Tuning a minibinder against the bacterial protein BWY06_02922

The target is the bacterial UPF0102 protein BWY06_02922, or possibly one domain of it. The site spans a helix, neighboring strands and their surrounding loops, and the 89-residue starting minibinder meets it mainly with its fourth helix.

Target sequence: MKRGRLGEELAAGHLMRAGWTLCARNWRAGRAGEIDIIAWDGDILVFVEVKTASTTRYGHPVTWVDARKQAQLAKLAELFVAQEDPVFSAMRFDVITIDAEKKPPAITHLVDAFRPDAAGRAG

Starting binder: MDRMIRLIIRELSKARTDDDLYEALRRVFREAARDGDVDPELRREIDRLRRRFDRLDPDDPRYSAKLQGLRFRLLVKARRVQAEERRAA

All structures and binding outcomes here are computed predictions, untested by experiment. Each design adds substitutions to the incumbent, the best binder so far, and they carry forward only if that design takes its place. Residues belong to the binder unless marked as the target's.

1. L21 has no steady target contact, while F72, on helix 4, nestles among target A74, A77, E78, M91 and F93. Does L21I+F72Y do anything to binding at all? Yes, it is predicted to weaken it. The tyrosine loses target A74 and F93, and S64 loses its hydrogen bond to target R115. The added hydroxyl may suit this largely nonpolar pocket poorly, though L21I could contribute.

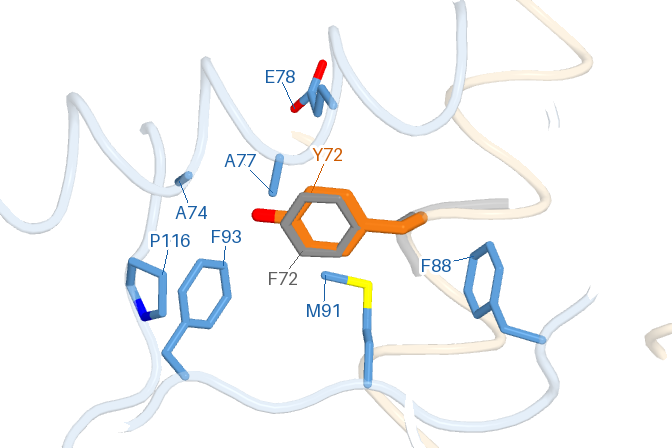
F72Y is shown with the old side chain in gray, the new one in orange and target residues, including A74, M91 and F93, in blue. These views use one predicted model apiece and draw its polar contacts as dashes; only those that persist from model to model count as bonds in the text.

2. A65, on helix 4, shares a backbone-to-backbone hydrogen bond with target M91. Would A65V be a step backward for this binder? Yes, predicted binding worsens sharply. No reliable bound arrangement emerges. With the backbones so close, there is probably little room for a branched side chain.

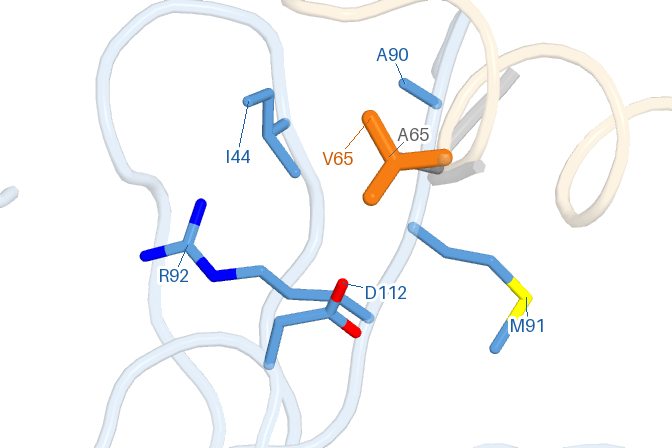
A65V is shown beside target I44, A90, M91 and R92.

3. A65 bonds to the backbone of target M91, and L75 only grazes target E78. Would A65M+L75M be preferred over the incumbent? No, the incumbent is predicted to bind far better. M65 keeps the hydrogen bond and rests against target I44, M91 and R92, while M75 remains peripheral. These contacts do not explain the loss, although crowding at position 65 is plausible.

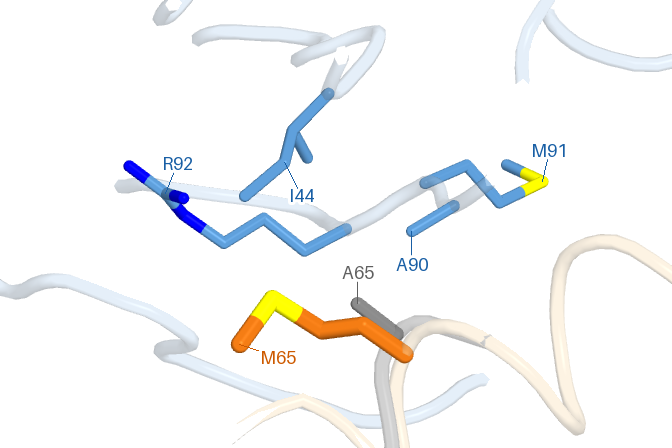
A65M is shown with target I44, A90, M91 and R92.

4. Along helix 4, S64 and A65 hydrogen-bond to target R115 and M91 respectively, G69 skims target F88 through M91, and V76 sits against target E78, V81 and A82. Which way does binding move with S64D+A65F+G69Q+V76Y? Steeply downward, in the prediction. The binder cannot be placed with confidence. Every new side chain is larger, so together they may hold the helix off the target.

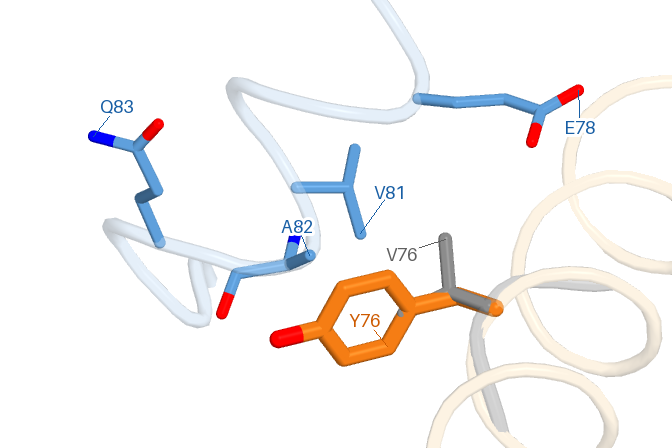
V76Y is laid onto the earlier design's pose beside target E78, V81, A82 and Q83.

5. A15 lies in a loop and makes no lasting target contact. If A15L were the only difference from the incumbent, would binding remain the same? Yes, predicted binding is about the same, and the incumbent stays. The leucine brushes target R115, P116 and D117, a mostly charged stretch that probably offers it little burial.

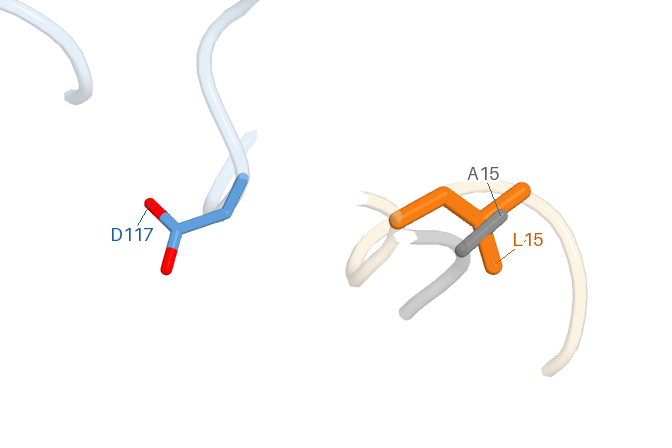
A15L is shown near target D117.

6. Loop residue R16 lightly meets target D117 and A118, while A65 holds the backbone of target M91. Does R16V+A65E affect binding? Yes, it is predicted to weaken it greatly. No convincing complex forms. A longer, charged side chain may be hard to accommodate where the backbones meet, though its effect cannot be separated from that of R16V.

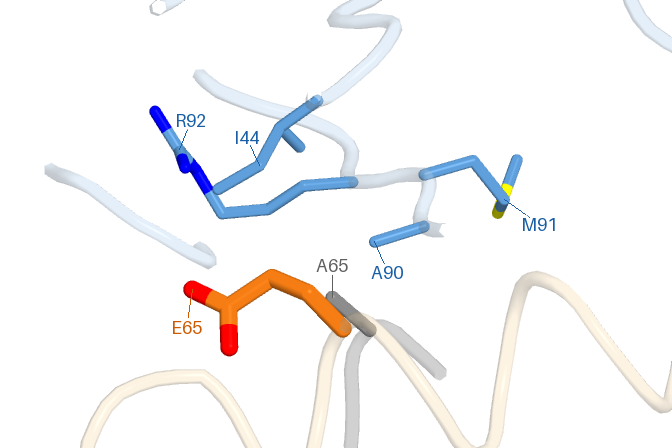
A65E is shown with target I44, A90, M91 and R92.

7. L21, on helix 2, lacks a steady partner on the target, whereas F72 fills the pocket by target M91 and F93. Would L21I+F72R be a step backward? Yes, computed binding is far worse. The binder's placement becomes uncertain. Design 1 also has L21I and suffers less, which suggests that this pocket tolerates a charge even more poorly than a hydroxyl.

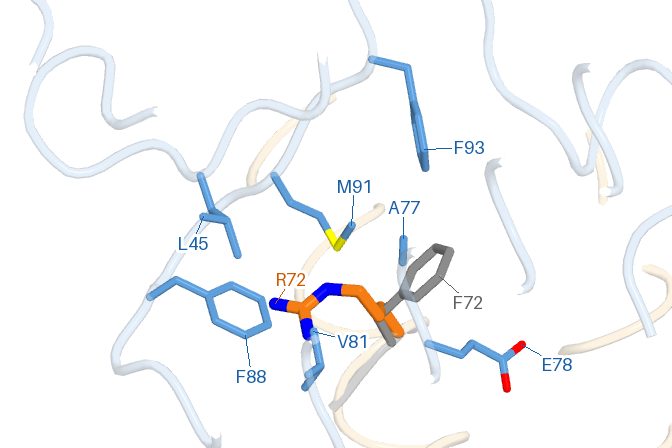
F72R is laid onto the earlier design's pose among target A77, E78, M91 and F93.

8. S13 grazes target A122, and K66 grazes target S89 and A90. R62 forms a salt bridge with target D43 and leans on target I44, while R79 pairs with target E78. Would S13W+R62M+K66M+R79Q be preferred for engaging the target? No, the incumbent is expected to bind much better. The binder shifts position: W13 lies against target A12, L22, A24, R25 and I37, and Q79 meets target T21 and L22. Losing the salt bridges while gaining a large aromatic group may favor this other surface.

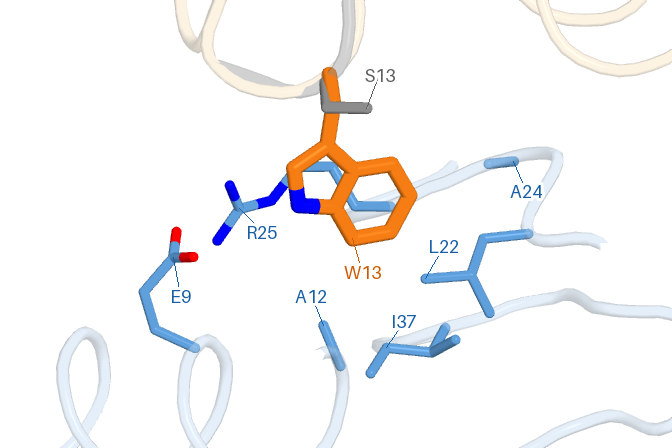
S13W is shown near target A12, L22, R25 and I37, with the old binder laid onto the new pose.

9. R52, on helix 3, hydrogen-bonds to the backbone of target F88. With R52L as the only difference, would binding remain the same? Yes, roughly so in the prediction, and R52 stays. The leucine just reaches target S89. Meanwhile R73 gives up its bonds to target D85 and P86 and takes over the bond to target F88, which may compensate.

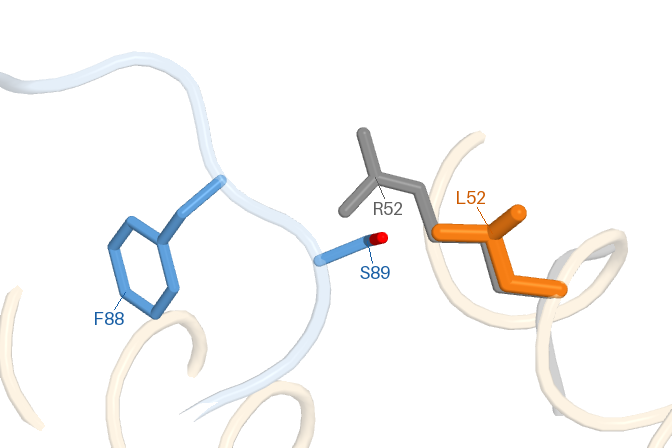
R52L is shown beside target F88 and S89.

10. K66, on helix 4, makes only glancing contact with target S89 and A90. If K66L were the only change, would binding remain the same? No, it is predicted to increase, and this design becomes the incumbent. Leucine settles against both target residues. A nonpolar side chain probably covers this patch at less cost than lysine, whose charge prefers water.

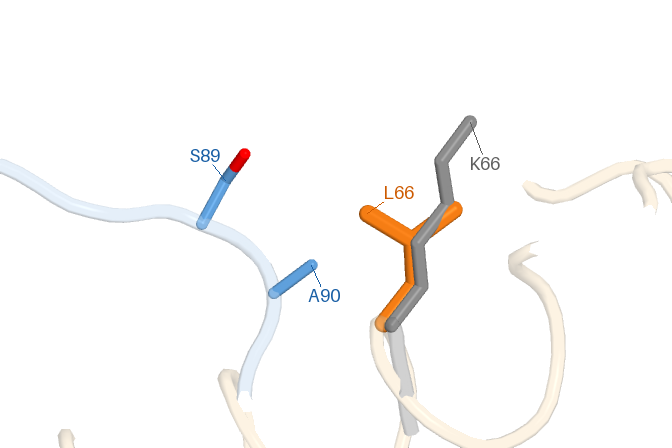
K66L is shown with target S89 and A90.

11. In the incumbent, S13, E23 and R80 have no steady target contacts. R73 forms a salt bridge with target D85, bonds to the backbone of target P86 and lies against target F88. Does S13A+E23A+R73K+R80K do anything to binding? Yes, it strengthens predicted binding, and all four substitutions carry forward. A13 gains a backbone-to-backbone hydrogen bond with target A118. K73 still lies against target F88 and now bonds to its backbone, while A23 and K80 stay out of contact. The new attachment through helix 1 may help, but no substitution can be credited alone.

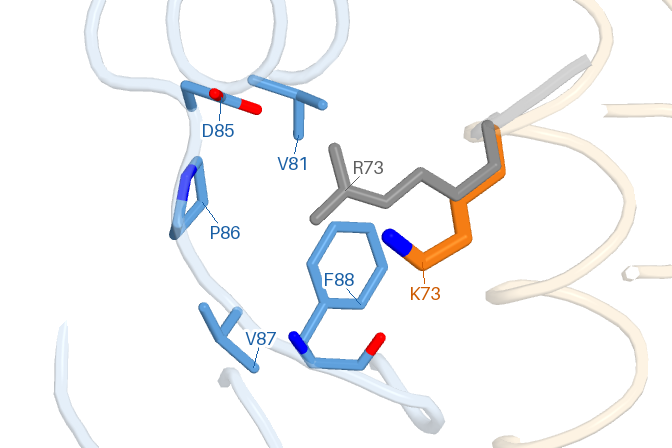
R73K is shown near target D85, P86 and F88.

12. A65 now fits against target I44 and A90 while bonding to target M91, and L66 covers target S89 and A90. Would A65F+L66N set the binder back? Yes, modelled binding worsens greatly. No dependable pose is found. The ring probably crowds the backbone contact, and polar asparagine may forfeit the leucine's packing.

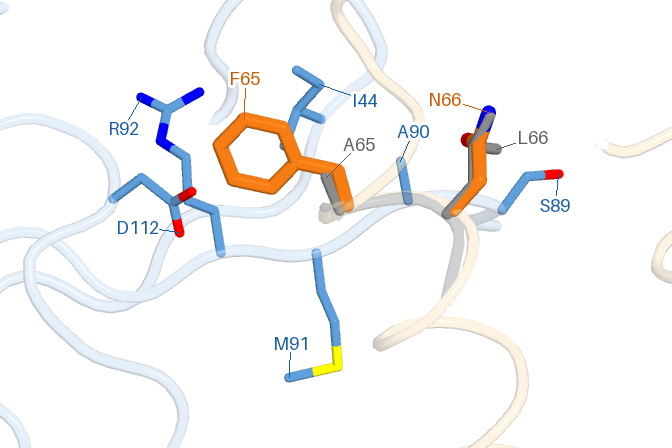
A65F+L66N is laid onto the earlier design's pose beside target I44, S89, A90 and M91.

13. Neither D19, on helix 2, nor G36, in a loop, keeps in contact with the target. Would D19E+G36P be preferred over the incumbent? Yes, it is predicted to bind better and becomes the new incumbent. Neither new residue engages the target, although A15 now rests on target D117. Direct contacts at the changed positions do not explain the gain; proline might stiffen its loop, and glutamate generally suits helices better than aspartate.

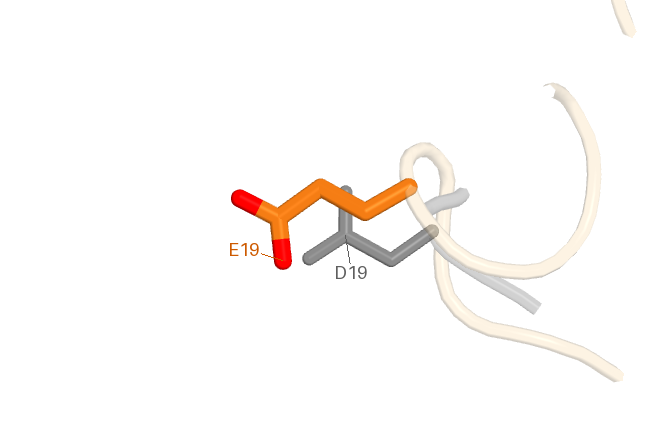
D19E is shown with no target residue close enough to draw.

14. L66 covers target S89 and A90. Farther along helix 4, G69 skims target F88, S89 and M91, L70 brushes target S89, and L75 grazes target E78 and A118. In which direction does L66A+G69K+L70Y+L75V move binding? Downward: predicted binding deteriorates greatly. The binder adopts another pose, with V75 against target W40 and the other new residues out of steady contact. Trimming L66 while putting a long, charged chain at position 69 may spoil the original fit.

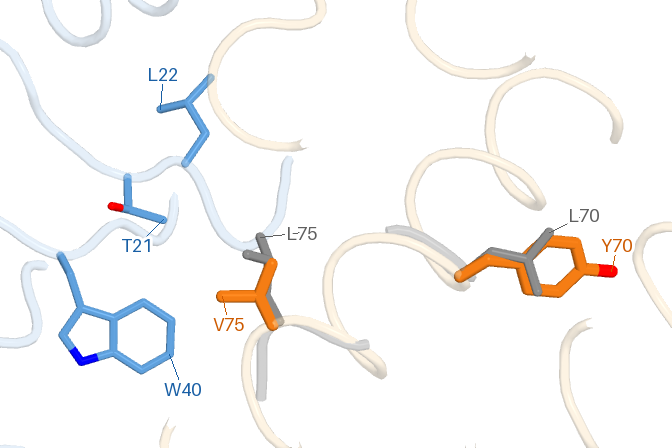
L70Y+L75V is shown near target T21, L22 and W40, with the old binder laid onto the new pose.

15. A13 bonds to the backbone of target A118 and tucks against target A119. If A13L were the only difference, would binding remain the same? No, it is predicted to decrease. Leucine loses that bond and merely brushes target E78 and A118. A15 also leaves target D117, although R16 gains a salt bridge there. A small residue at position 13 probably lets the backbones approach.

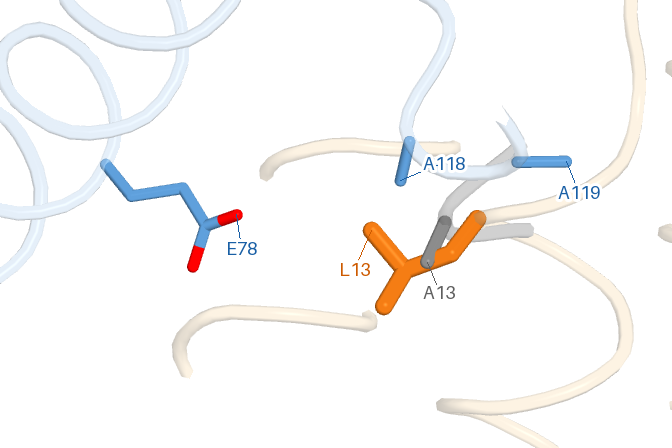
A13L is shown with target E78, A118 and A119.

16. R62 lies along target D43 and I44, pairing with the aspartate, and G69 sits just off target F88, S89 and M91. Does R62K+G69T change binding at all? Yes, it is predicted to weaken it severely. The complex has no trustworthy arrangement. Threonine may need room that glycine does not, and lysine, despite keeping the charge, may not reproduce arginine's geometry.

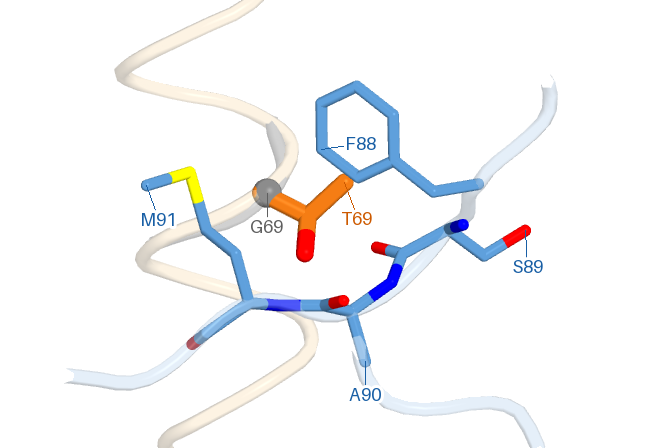
G69T is laid onto the earlier design's pose beside target F88, S89, A90 and M91.

17. K14 grazes target D117, L66 covers target S89 and A90, R71 bonds to the backbone of target P116, and F72 contacts target A74, E78, M91 and F93. Would K14G+L66K+R71K+F72Y be a step backward? Yes, predicted binding is much worse. K71 keeps the hydrogen bond, but K66 makes only slight contact and Y72 again misses target F93. A13 and A15 also lose their holds on target A118 and D117. Reversing the gain of design 10 and disturbing the pocket probably both contribute.

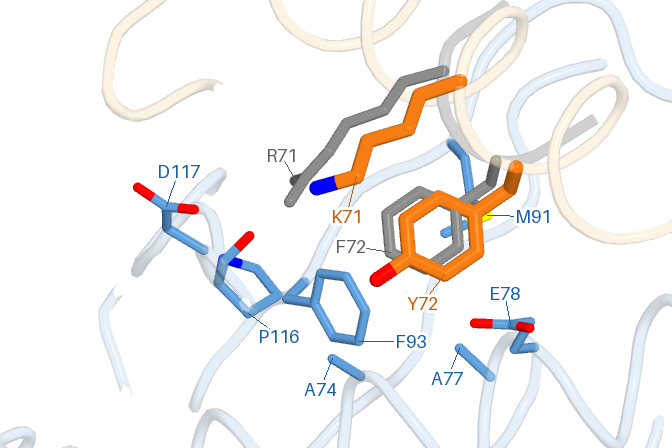
R71K+F72Y is shown with target A74, M91, F93 and P116.

18. R52 now rests on target S89, and S64 hydrogen-bonds to target R115. Would R52I+S64T be preferred over the incumbent? No, the incumbent is predicted to bind far better. I52 has no steady contact, T64 keeps its bond and adds packing against target R115, and A15 leaves target D117. With R16, F72 and K73 gaining contacts, the size of the loss is unexplained. The neutral R52L casts some suspicion on S64T, but isoleucine need not behave like leucine in a helix.

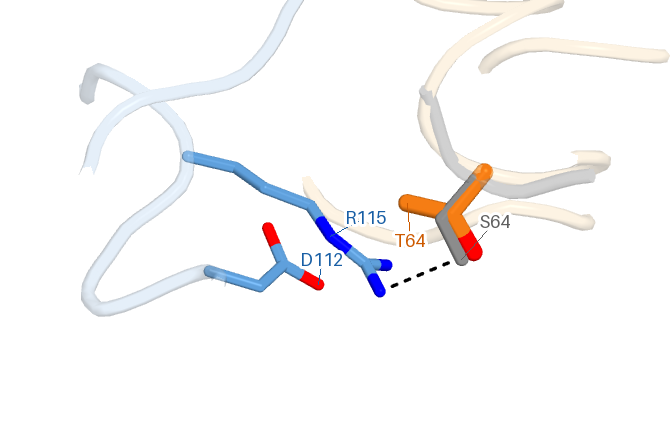
S64T is shown beside target D112 and R115.

The best binder overall is design 13, which carries S13A+D19E+E23A+G36P+K66L+R73K+R80K. It has a confidently modelled interface and is predicted to bind far better than the start.

Final binder: MDRMIRLIIRELAKARTDEDLYAALRRVFREAARDPDVDPELRREIDRLRRRFDRLDPDDPRYSALLQGLRFKLLVKARKVQAEERRAA

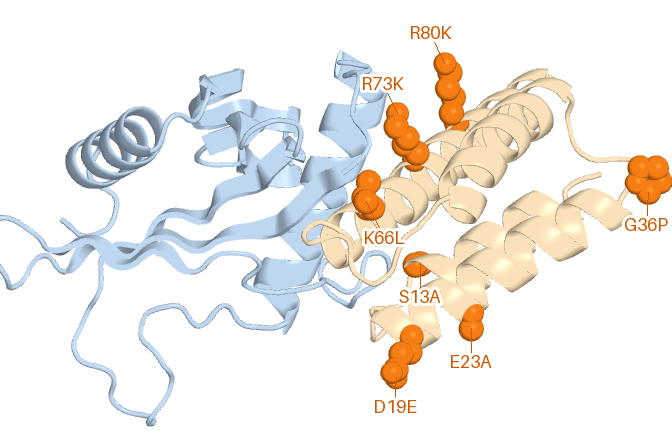
The whole final complex shows the target in pale blue and the binder in pale orange, with side chains that differ from the start as orange spheres.

The predictions favor a binder whose fourth helix lies close against the target. That means alanine at position 65 for the backbone bond to target M91, leucine at 66 over target S89 and A90, and phenylalanine at 72 in the pocket by target M91 and F93. G69 and V76 also seem worth keeping, although they are changed only alongside other residues. On helix 1, alanine at 13 is favored over leucine beside target A118.

Around this center, the favored design pairs D18, R62 and R79 with target R115, D43 and E78 respectively. S64 and R71 supply hydrogen bonds, and K73 lies against target F88, though none of these is tested alone. Positions 15 and 52 accept leucine without benefit. Above all, the predictions argue against anything larger than alanine at 65, a hydroxyl or charge at 72, a return to lysine at 66, and added bulk at 13 or, less certainly, 69.